The target is tumor necrosis factor ligand superfamily member 10-like, from Ptychodera flava.

Target sequence: MITSALRKHPSIGMGCLSFTTEGQQIEGNWIKVGPWEASHGLAFSENVVSDGYHLIVPKSGLYFVYSQVYFVYERETGRPNIDNELLHLTSLGNTDRDLMKSVRIREDEVANVSSFHSGLFKLREGDKIYMKVYLPSSEVKVGCEEPSTFMGMYMVNDDLYT

Starting minibinder: GFEEDIGIDFTKPSSEEAFEIMMEALRDMAKEVLEGKLPRELFIRVFKTEKEQLKERLKSSEEDPPDKALIQAMINELEELIEELEKAEQ

Predicted structure:
């Protein structure tokens, strides 16, 4: 009854749909990135569900997870109070576990930067994966274009036993 | 701190074992792109971005020689896969 196409490699790639700080703020300067979209443009979904902010793991297995965020620096007039540390995390929403963490330290230069990380992770059905960033001031924003800010996962295998 | 998860971050397998698993995953993803099951433009971008990140790690003087060899092998594989995906676009 089950088709082979639906069972081979669950995968999802999501692009950033829009960016807002009022609806995404977690605590302090931490922002949960989203909402994401998986249906248009370069986005795709194969047997994986998203709730707009999380990738939802459909089946326990080993997954390749990738995550990129583009930090856009928009200088304000006057004398901005600029923190030079940017954080990019890919985390499990149903635990306190961070899967991947990247730190970008900007020196005295005002430039847009990207942060990318990827890895292989054993994930369980129902795990929720999301991206959060630390934006030290209103002068730093997420560049919400699909080619610049995206995340996804691809099931490598479903071998849950060593 | 440093990024622990650039291309290789396995809590259990040896570095060599983790390398082989990742290389097979990259090949499997490329195969599915060629079969039309995964979006071509996106995965070319993912592979290119991963390759550039690995090249930056390779330039760092902080990587041990065995890890540098694994990183270089991943870069070489990504270059081959990207070429294959771009060639098939035509």
């Amino acid at each position: 009854m089950i088709t082979s196409a639906l069972r081979k490699h669950p995968s999802i790639g999501m692009g950033c749909l829009s960016f807002t700080t009022e609806g995404q703020q977690i605590e302090g300067n931490w922002i949960k990135v989203g909402p994401w979209e998986a249906s248009h443009g370069l986005a795709f979904s194969e047997n994986v569900v998203s709730d707009g902010y999380h990738l939802i793991v459909p089946k326990s297995g080993l997954y390749f997870v990738y995550s990129q965020v583009y930090f856009v620096y928009e200088r304000e007039t006057g004398r901005p109070n600029i923190d030079n540390e940017l954080l990019h995390l890919t985390s499990l929403g149903n635990t306190d576990r961070d899967l991947m963490k990247s730190v970008r330290i900007r020196e005295d230069e005002v430039a847009n930067v990207s942060s990318f990380h990827s890895g292989l992770f054993k994930l369980r059905e129902g795990d929720k994966i999301y991206m959060k960033v630390y934006l030290p001031s209103s002068e730093v924003k997420v560049g919400c274009e699909e080619p610049s800010t995206f995340m996804g996962m691809y099931m490598v295998n479903d071998d849950l036993y060593t | 701190g440093f990024e622990e998860d650039i291309g290789i971050d396995f809590t259990k397998p040896s570095s060599e074992e983790a390398f082989e698993i990742m290389m097979e995953a990259l090949r499997d993803m490329a195969k599915e792109v060629l079969e039309g099951k995964l979006p071509r433009e996106l995965f070319i971008r993912v592979f290119k971005t991963e390759k550039e990140q690995l090249k930056e790690r390779l330039k760092s003087s902080e990587e041990d020689p065995p890890d540098k060899a694994l990183i270089q092998a991943m870069i070489n594989e990504l270059e081959e896969l990207i070429e294959e995906l771009e060639k098939a676009e035509q």

All structures and outcomes here are computed, not measured, so every effect on binding is a prediction.

Problem: What happens when the binder takes E3K, D9N, M29A and E32R together?

Solution: The trial brings a large predicted loss, with no reliable pose. In helix 1, M29 originally rests against target F64 and Y154, while E32 hydrogen-bonds to target H9. The loop residues E3 and D9 make little or no contact. Shortening methionine plausibly empties a hydrophobic patch, but no replacement is tested alone.

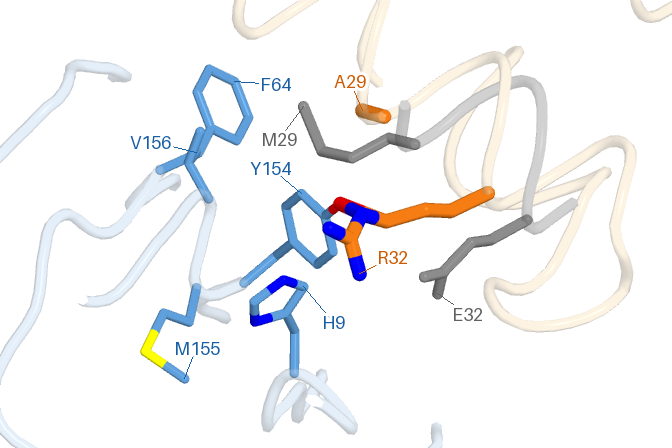
E32R and M29A near target H9, F64 and Y154, with old side chains gray, new ones orange and target residues blue. These views use one predicted model apiece and draw its polar contacts as dashes; a bond that most other predictions lack is treated as absent in the text.

Problem: How does E41Y, in the binder's helix 2, fare?

Solution: It is predicted to be tolerated. Tyrosine lies against target L42 just as glutamate does. The pose shifts, and binder E32 and R45 lose touch with target H9 and F150 respectively. With no net gain, the starting sequence remains the working design.

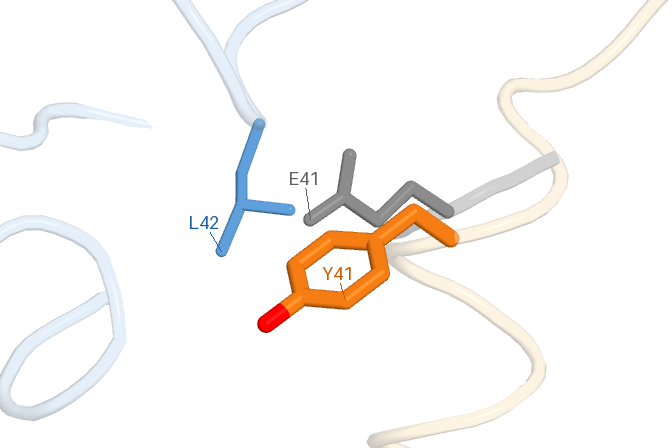
E41Y beside target L42.

Problem: What do I6F, F19Y, E32D and D64S do as a set?

Solution: They are predicted to be harmless, and none is kept. The shorter D32 hydrogen-bonds to target Y154 instead of H9. The new F6 only grazes target D98, L120 and F121, while binder positions 19 and 64 make no lasting contact before or after.

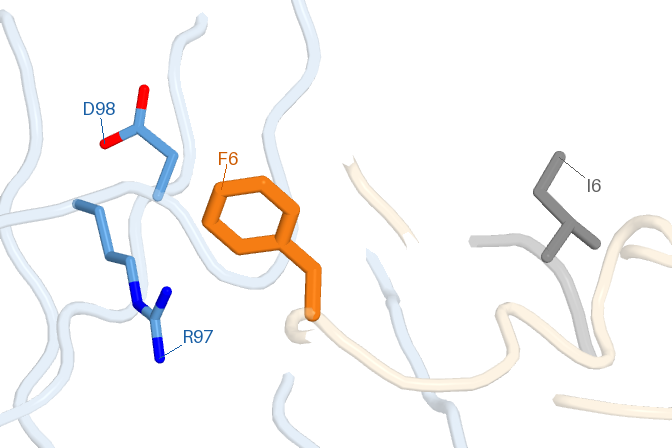
I6F near target R97 and D98, with the old binder overlaid on the new pose.

Problem: What is the effect of V46Y, in helix 2?

Solution: It is predicted to be severely damaging. The original valine nestles against target F64 and Y66, whereas the tyrosine variant finds no dependable pose. A large ring with a polar tip probably cannot fit where the compact valine sits.

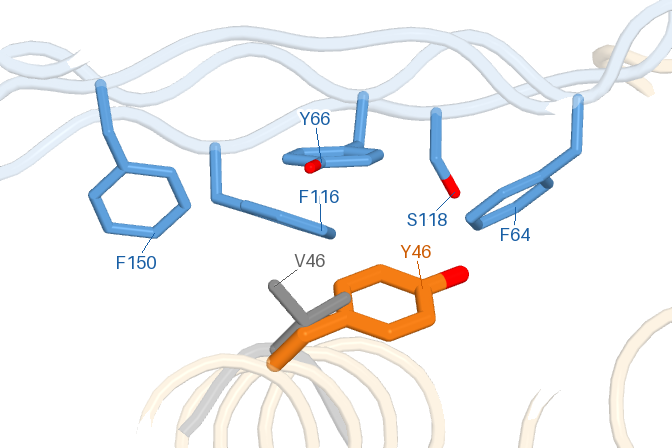
V46Y overlaid on the earlier pose, among target F64, Y66 and F116.

Problem: How do I21V, M22L, E32V and E50Y compare with the working design?

Solution: The combination is inferior by the score. In helix 1, V21 loses isoleucine's contact with target L120, L22 keeps L120 but loses F64, and V32 keeps Y154 but loses H9. In helix 2, Y50 gives up the hydrogen bond to target S118. Thinner hydrophobic packing may be responsible, though the effects cannot be separated.

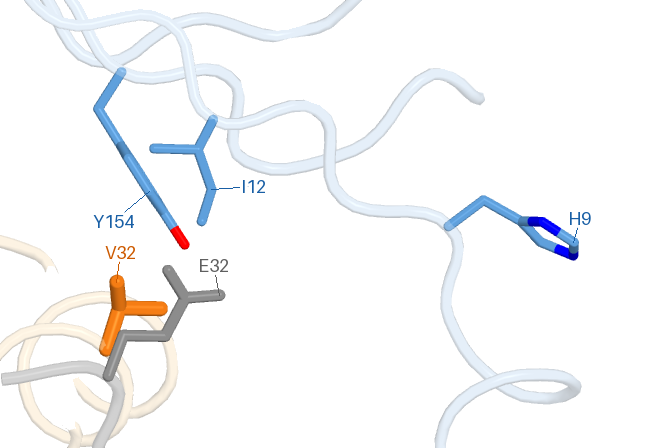
E32V near target H9, I12 and Y154.

Problem: What does E32P do in helix 1?

Solution: It is predicted to be advantageous and enters the working design. Proline keeps the contact with target Y154 but cannot make glutamate's hydrogen bond to H9, so that bond appears dispensable. Elsewhere, binder D9, T11 and A25 gain contacts with target M100, H117 and L120 respectively. The benefit may come from this resettling.

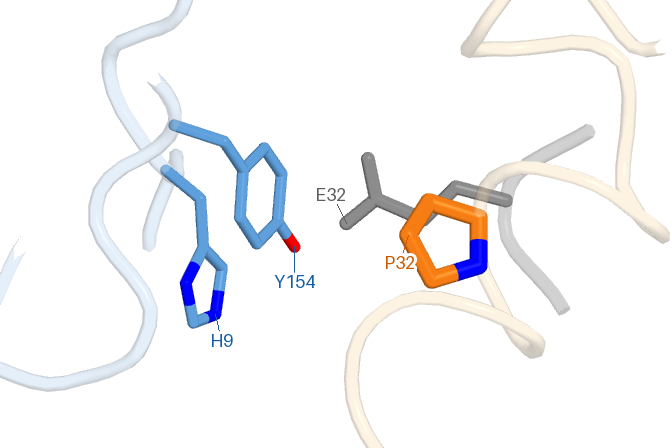
E32P beside target H9 and Y154.

Problem: What follows from the aromatic replacements E4F, I6Y, D9W and A25Y?

Solution: The predicted loss is large, and no convincing pose emerges. In the working design, loop residues E4 and I6 contribute little, D9 contacts target M100, and A25 lies against target L120 and V156. Tyrosine could crowd that alanine's site, although the other rings may also interfere.

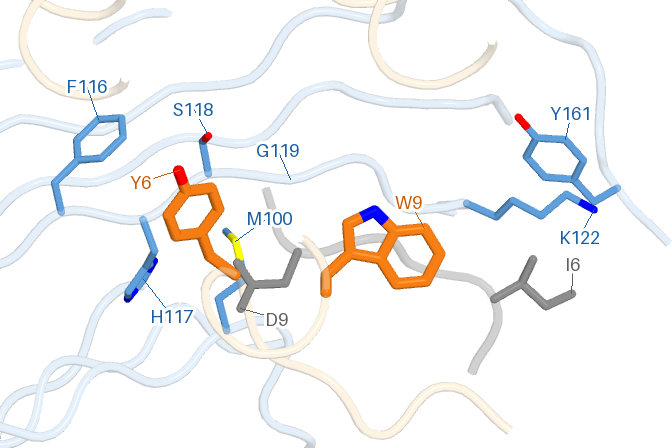
I6Y and D9W overlaid on the earlier pose, near target M100, H117 and K122.

Problem: How does A25P fare on its own?

Solution: It is predicted to be very harmful. Alanine's fit against target L120 and V156 gives way to an uncertain pose. Proline lacks the backbone NH needed within a helix, so it probably distorts helix 1 here, whereas position 32 may be close enough to the helix's end to accept it.

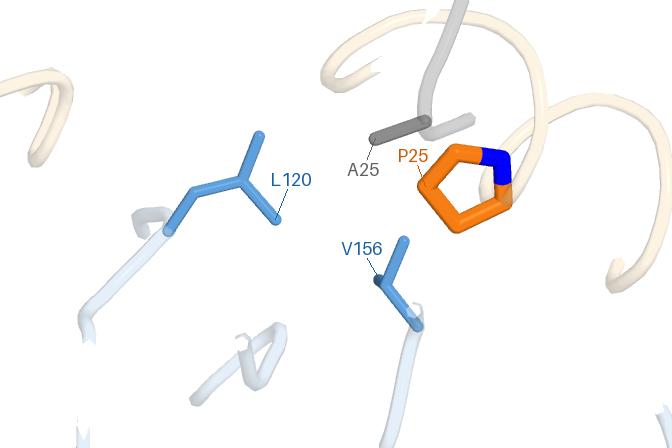
A25P next to target L120 and V156.

Problem: What comes of E3G, I6L, F10H and E50Q?

Solution: This trial is far inferior by the score and yields no reliable pose. Of the original residues, F10 covers target S118, G119 and L120, and its backbone hydrogen-bonds to S118. E50 also bonds to S118, while E3 and I6 contribute little. The more polar histidine may suit F10's site poorly, but it is not tested alone.

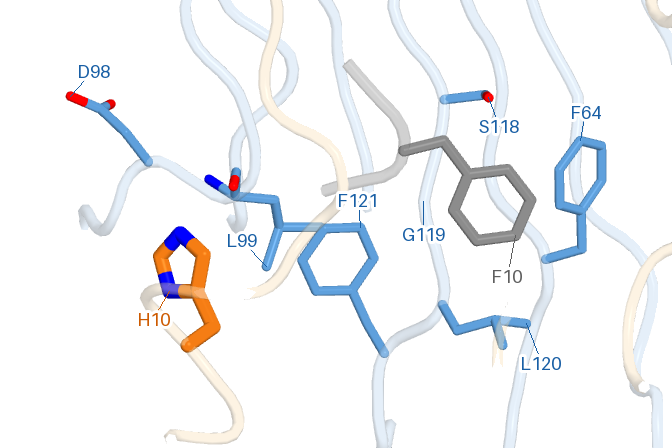
F10H overlaid on the earlier pose, near target S118, G119 and L120.

Problem: What does V46A do to the working design?

Solution: The result is a large predicted loss. Valine now touches target F64, Y66 and F116, and with alanine the complex cannot be modelled confidently. Removing two methyl groups likely leaves this aromatic cluster underfilled. Taken with V46Y, this suggests a site with a narrow size preference.

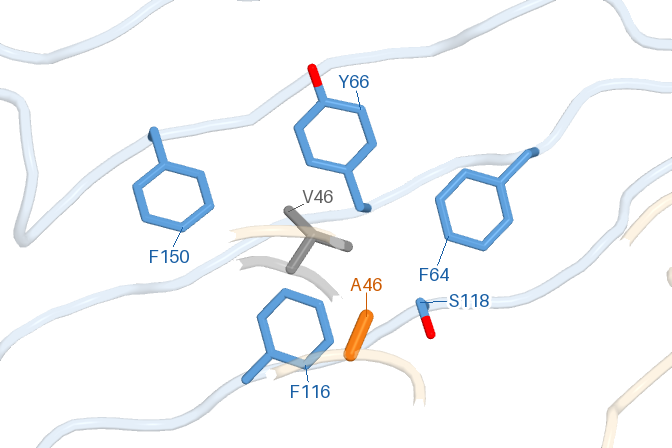
V46A among target F64, Y66 and F116.

Problem: How does the binder respond to I6R, F10N, D28H and L42F?

Solution: The set is predicted to be strongly damaging, leaving no trustworthy pose. The binder's original L42, in helix 2, fits among the target's own L42, F44, Y66 and F150, while I6 and D28 only brush the surface. Phenylalanine might crowd that pocket, and asparagine removes the F10 ring, so either could contribute.

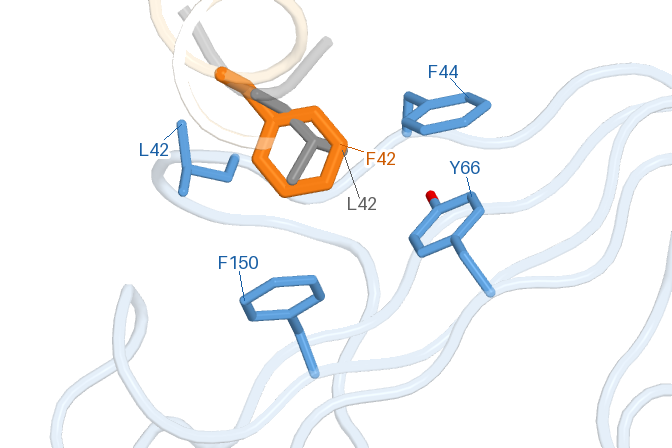
Binder L42F overlaid on the earlier pose, among target L42, F44, Y66 and F150.

Problem: What is the outcome of P32D, E41K, F43M and T49G?

Solution: The variant is superior by the score and becomes the working design. D32 hydrogen-bonds to target Y154, and K41 retains the contact with target L42. M43 loosens its hold on target F44 and Y66, as G49 does on F116. In the shifted pose, binder D28 forms a salt bridge with target R7 and V46 reaches target F150, while binder I8 and F10 lose their backbone bonds to the target. No single replacement can be credited, and D32 has already appeared in a neutral set.

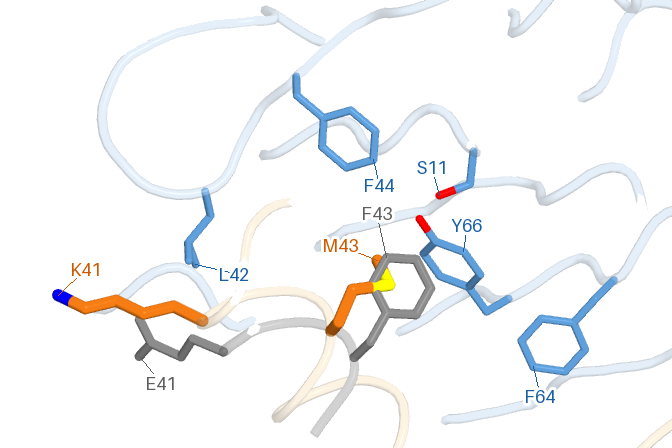
F43M and E41K near target L42, F44 and Y66.

Problem: What happens with E50A, in helix 2?

Solution: It is predicted to be harmless but is not adopted. Alanine loses the hydrogen bond to target S118 and only skims the surface. The pose shifts and binder I8 regains its backbone bond to target L120, which may compensate.

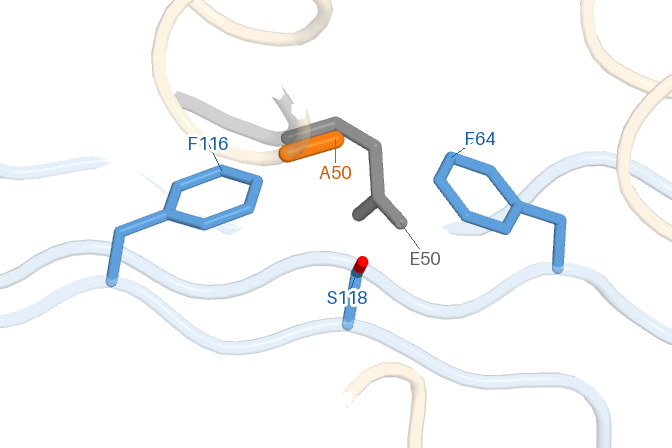
E50A near target F64, F116 and S118.

Problem: How do L26K, D32E, L38Y and K41R perform together?

Solution: They are predicted to be very harmful. K26 still touches target F64, but brings a charge to a hydrophobic patch. E32 trades the Y154 hydrogen bond for contact with target H9. In the loop between the helices, Y38 keeps target F44 but loses P10 and Y154, and R41 loses steady contact altogether. Binder M22 also slips off F64, so disrupted hydrophobic packing is a plausible cause.

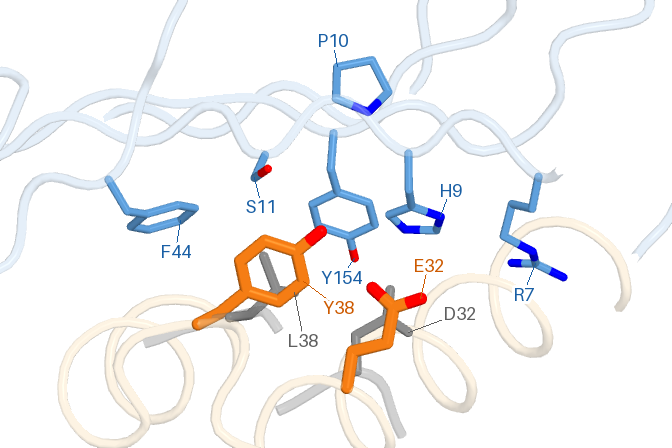
L38Y and D32E near target H9, P10, F44 and Y154.

Problem: What does the loop replacement I6Y do alone?

Solution: It is predicted to be tolerated, and the working design stands. Isoleucine has no stable partner, whereas tyrosine reaches target L92. The pose shifts and the salt bridge from binder D28 to target R7 disappears, perhaps cancelling any benefit.

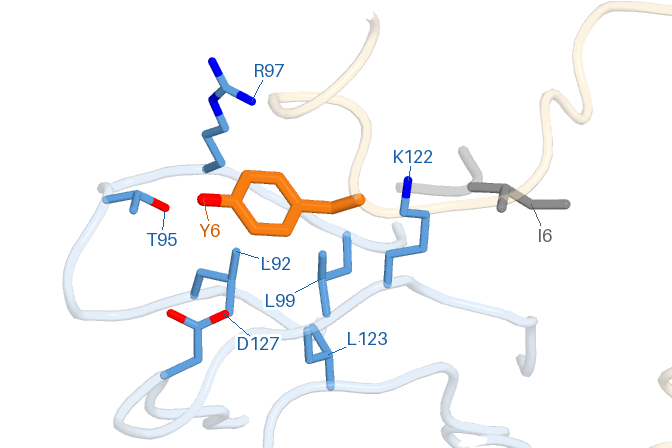
I6Y near target L92, with the old binder overlaid on the new pose.

Problem: What results from F2I, G7L, L42F and V46W?

Solution: The predicted loss is large. I2 stays out of contact, while L7 gains a backbone bond to target L120. F42 and W46 still meet the target's aromatic cluster, but both lose F150. As the pose shifts, binder M22 leaves target F64 and the D28 salt bridge breaks. The bulkier rings may pry helix 1 away, outweighing the loop's new contacts.

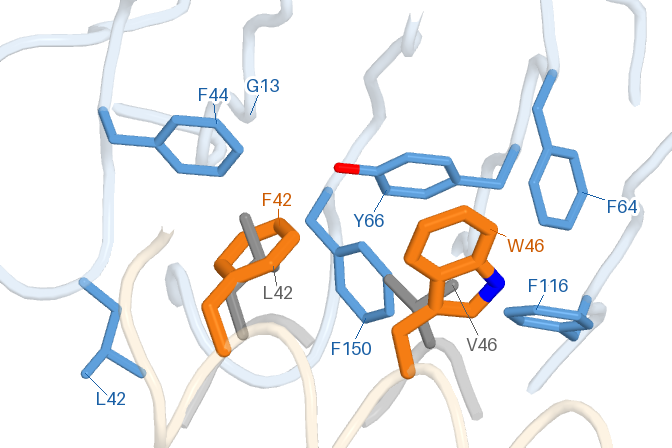
L42F and V46W among target F44, F64, Y66, F116 and F150.

Problem: How does the loop replacement D5E fare?

Solution: It makes no appreciable predicted difference and is not kept. Aspartate has no steady partner, and the longer glutamate only just reaches target R97, which binder I6 now contacts too. These peripheral contacts seem to add little.

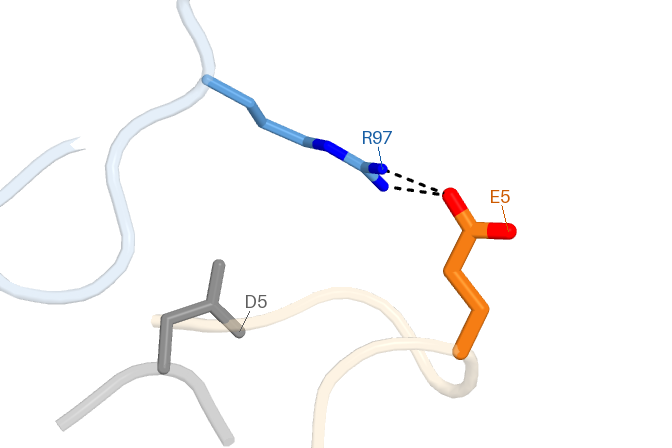
D5E near target R97, with the old binder overlaid on the new pose.

Problem: What is the effect of G7A in the same loop?

Solution: It is predicted to be tolerated, leaving the working design unchanged. Glycine's faint contact with target L120 and F121 vanishes, and the shifted pose lacks the D28 salt bridge. Neither interaction appears essential.

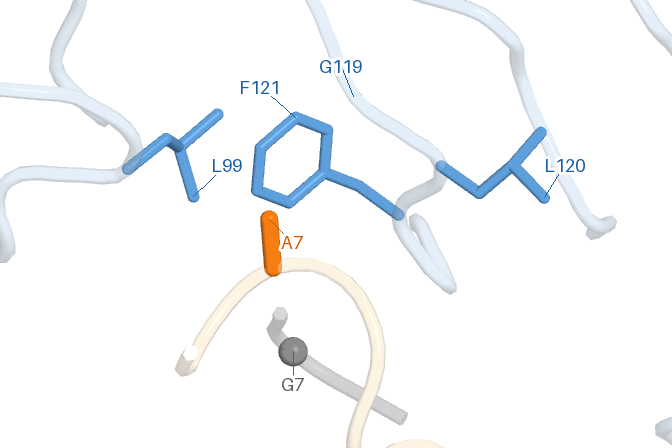
G7A near target L120 and F121, with the old binder overlaid on the new pose.

The best design overall carries E32D, E41K, F43M and T49G relative to the start. It is far superior by the score, and its interface is predicted with confidence.

Final sequence: GFEEDIGIDFTKPSSEEAFEIMMEALRDMAKDVLEGKLPRKLMIRVFKGEKEQLKERLKSSEEDPPDKALIQAMINELEELIEELEKAEQ

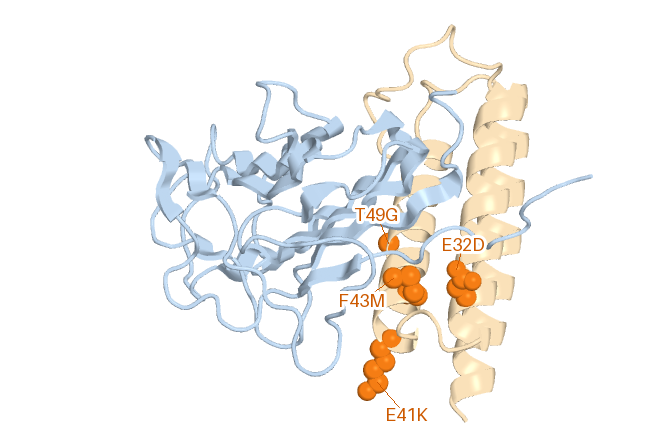
The final complex, with the target pale blue, the binder pale orange and side chains that differ from the start as orange spheres.

The predictions favor a binder that covers the target's hydrophobic strands and neighboring loops with closely fitting nonpolar side chains. From helix 1, I21, M22, L26 and M29 cover target L120, F64 and Y154, with a small A25 against V156. Binder L38, P39 and L42 gather around target F44, and V46 sits among target F64, Y66, F116 and F150. Valine is clearly preferred there over alanine or tyrosine.

Polar contacts look more negotiable. Binder D32 bonds to target Y154, but the earlier proline also does well, and the links from D28 to target R7 and from E50 to target S118 can each be lost at no net predicted cost. The predictions argue against resizing V46 or placing proline at 25. More tentatively, since the evidence comes from combined replacements, they disfavor bulky rings at 25, 38 and 42, polar residues at 10, a charge at 26 and a shortened side chain at 29.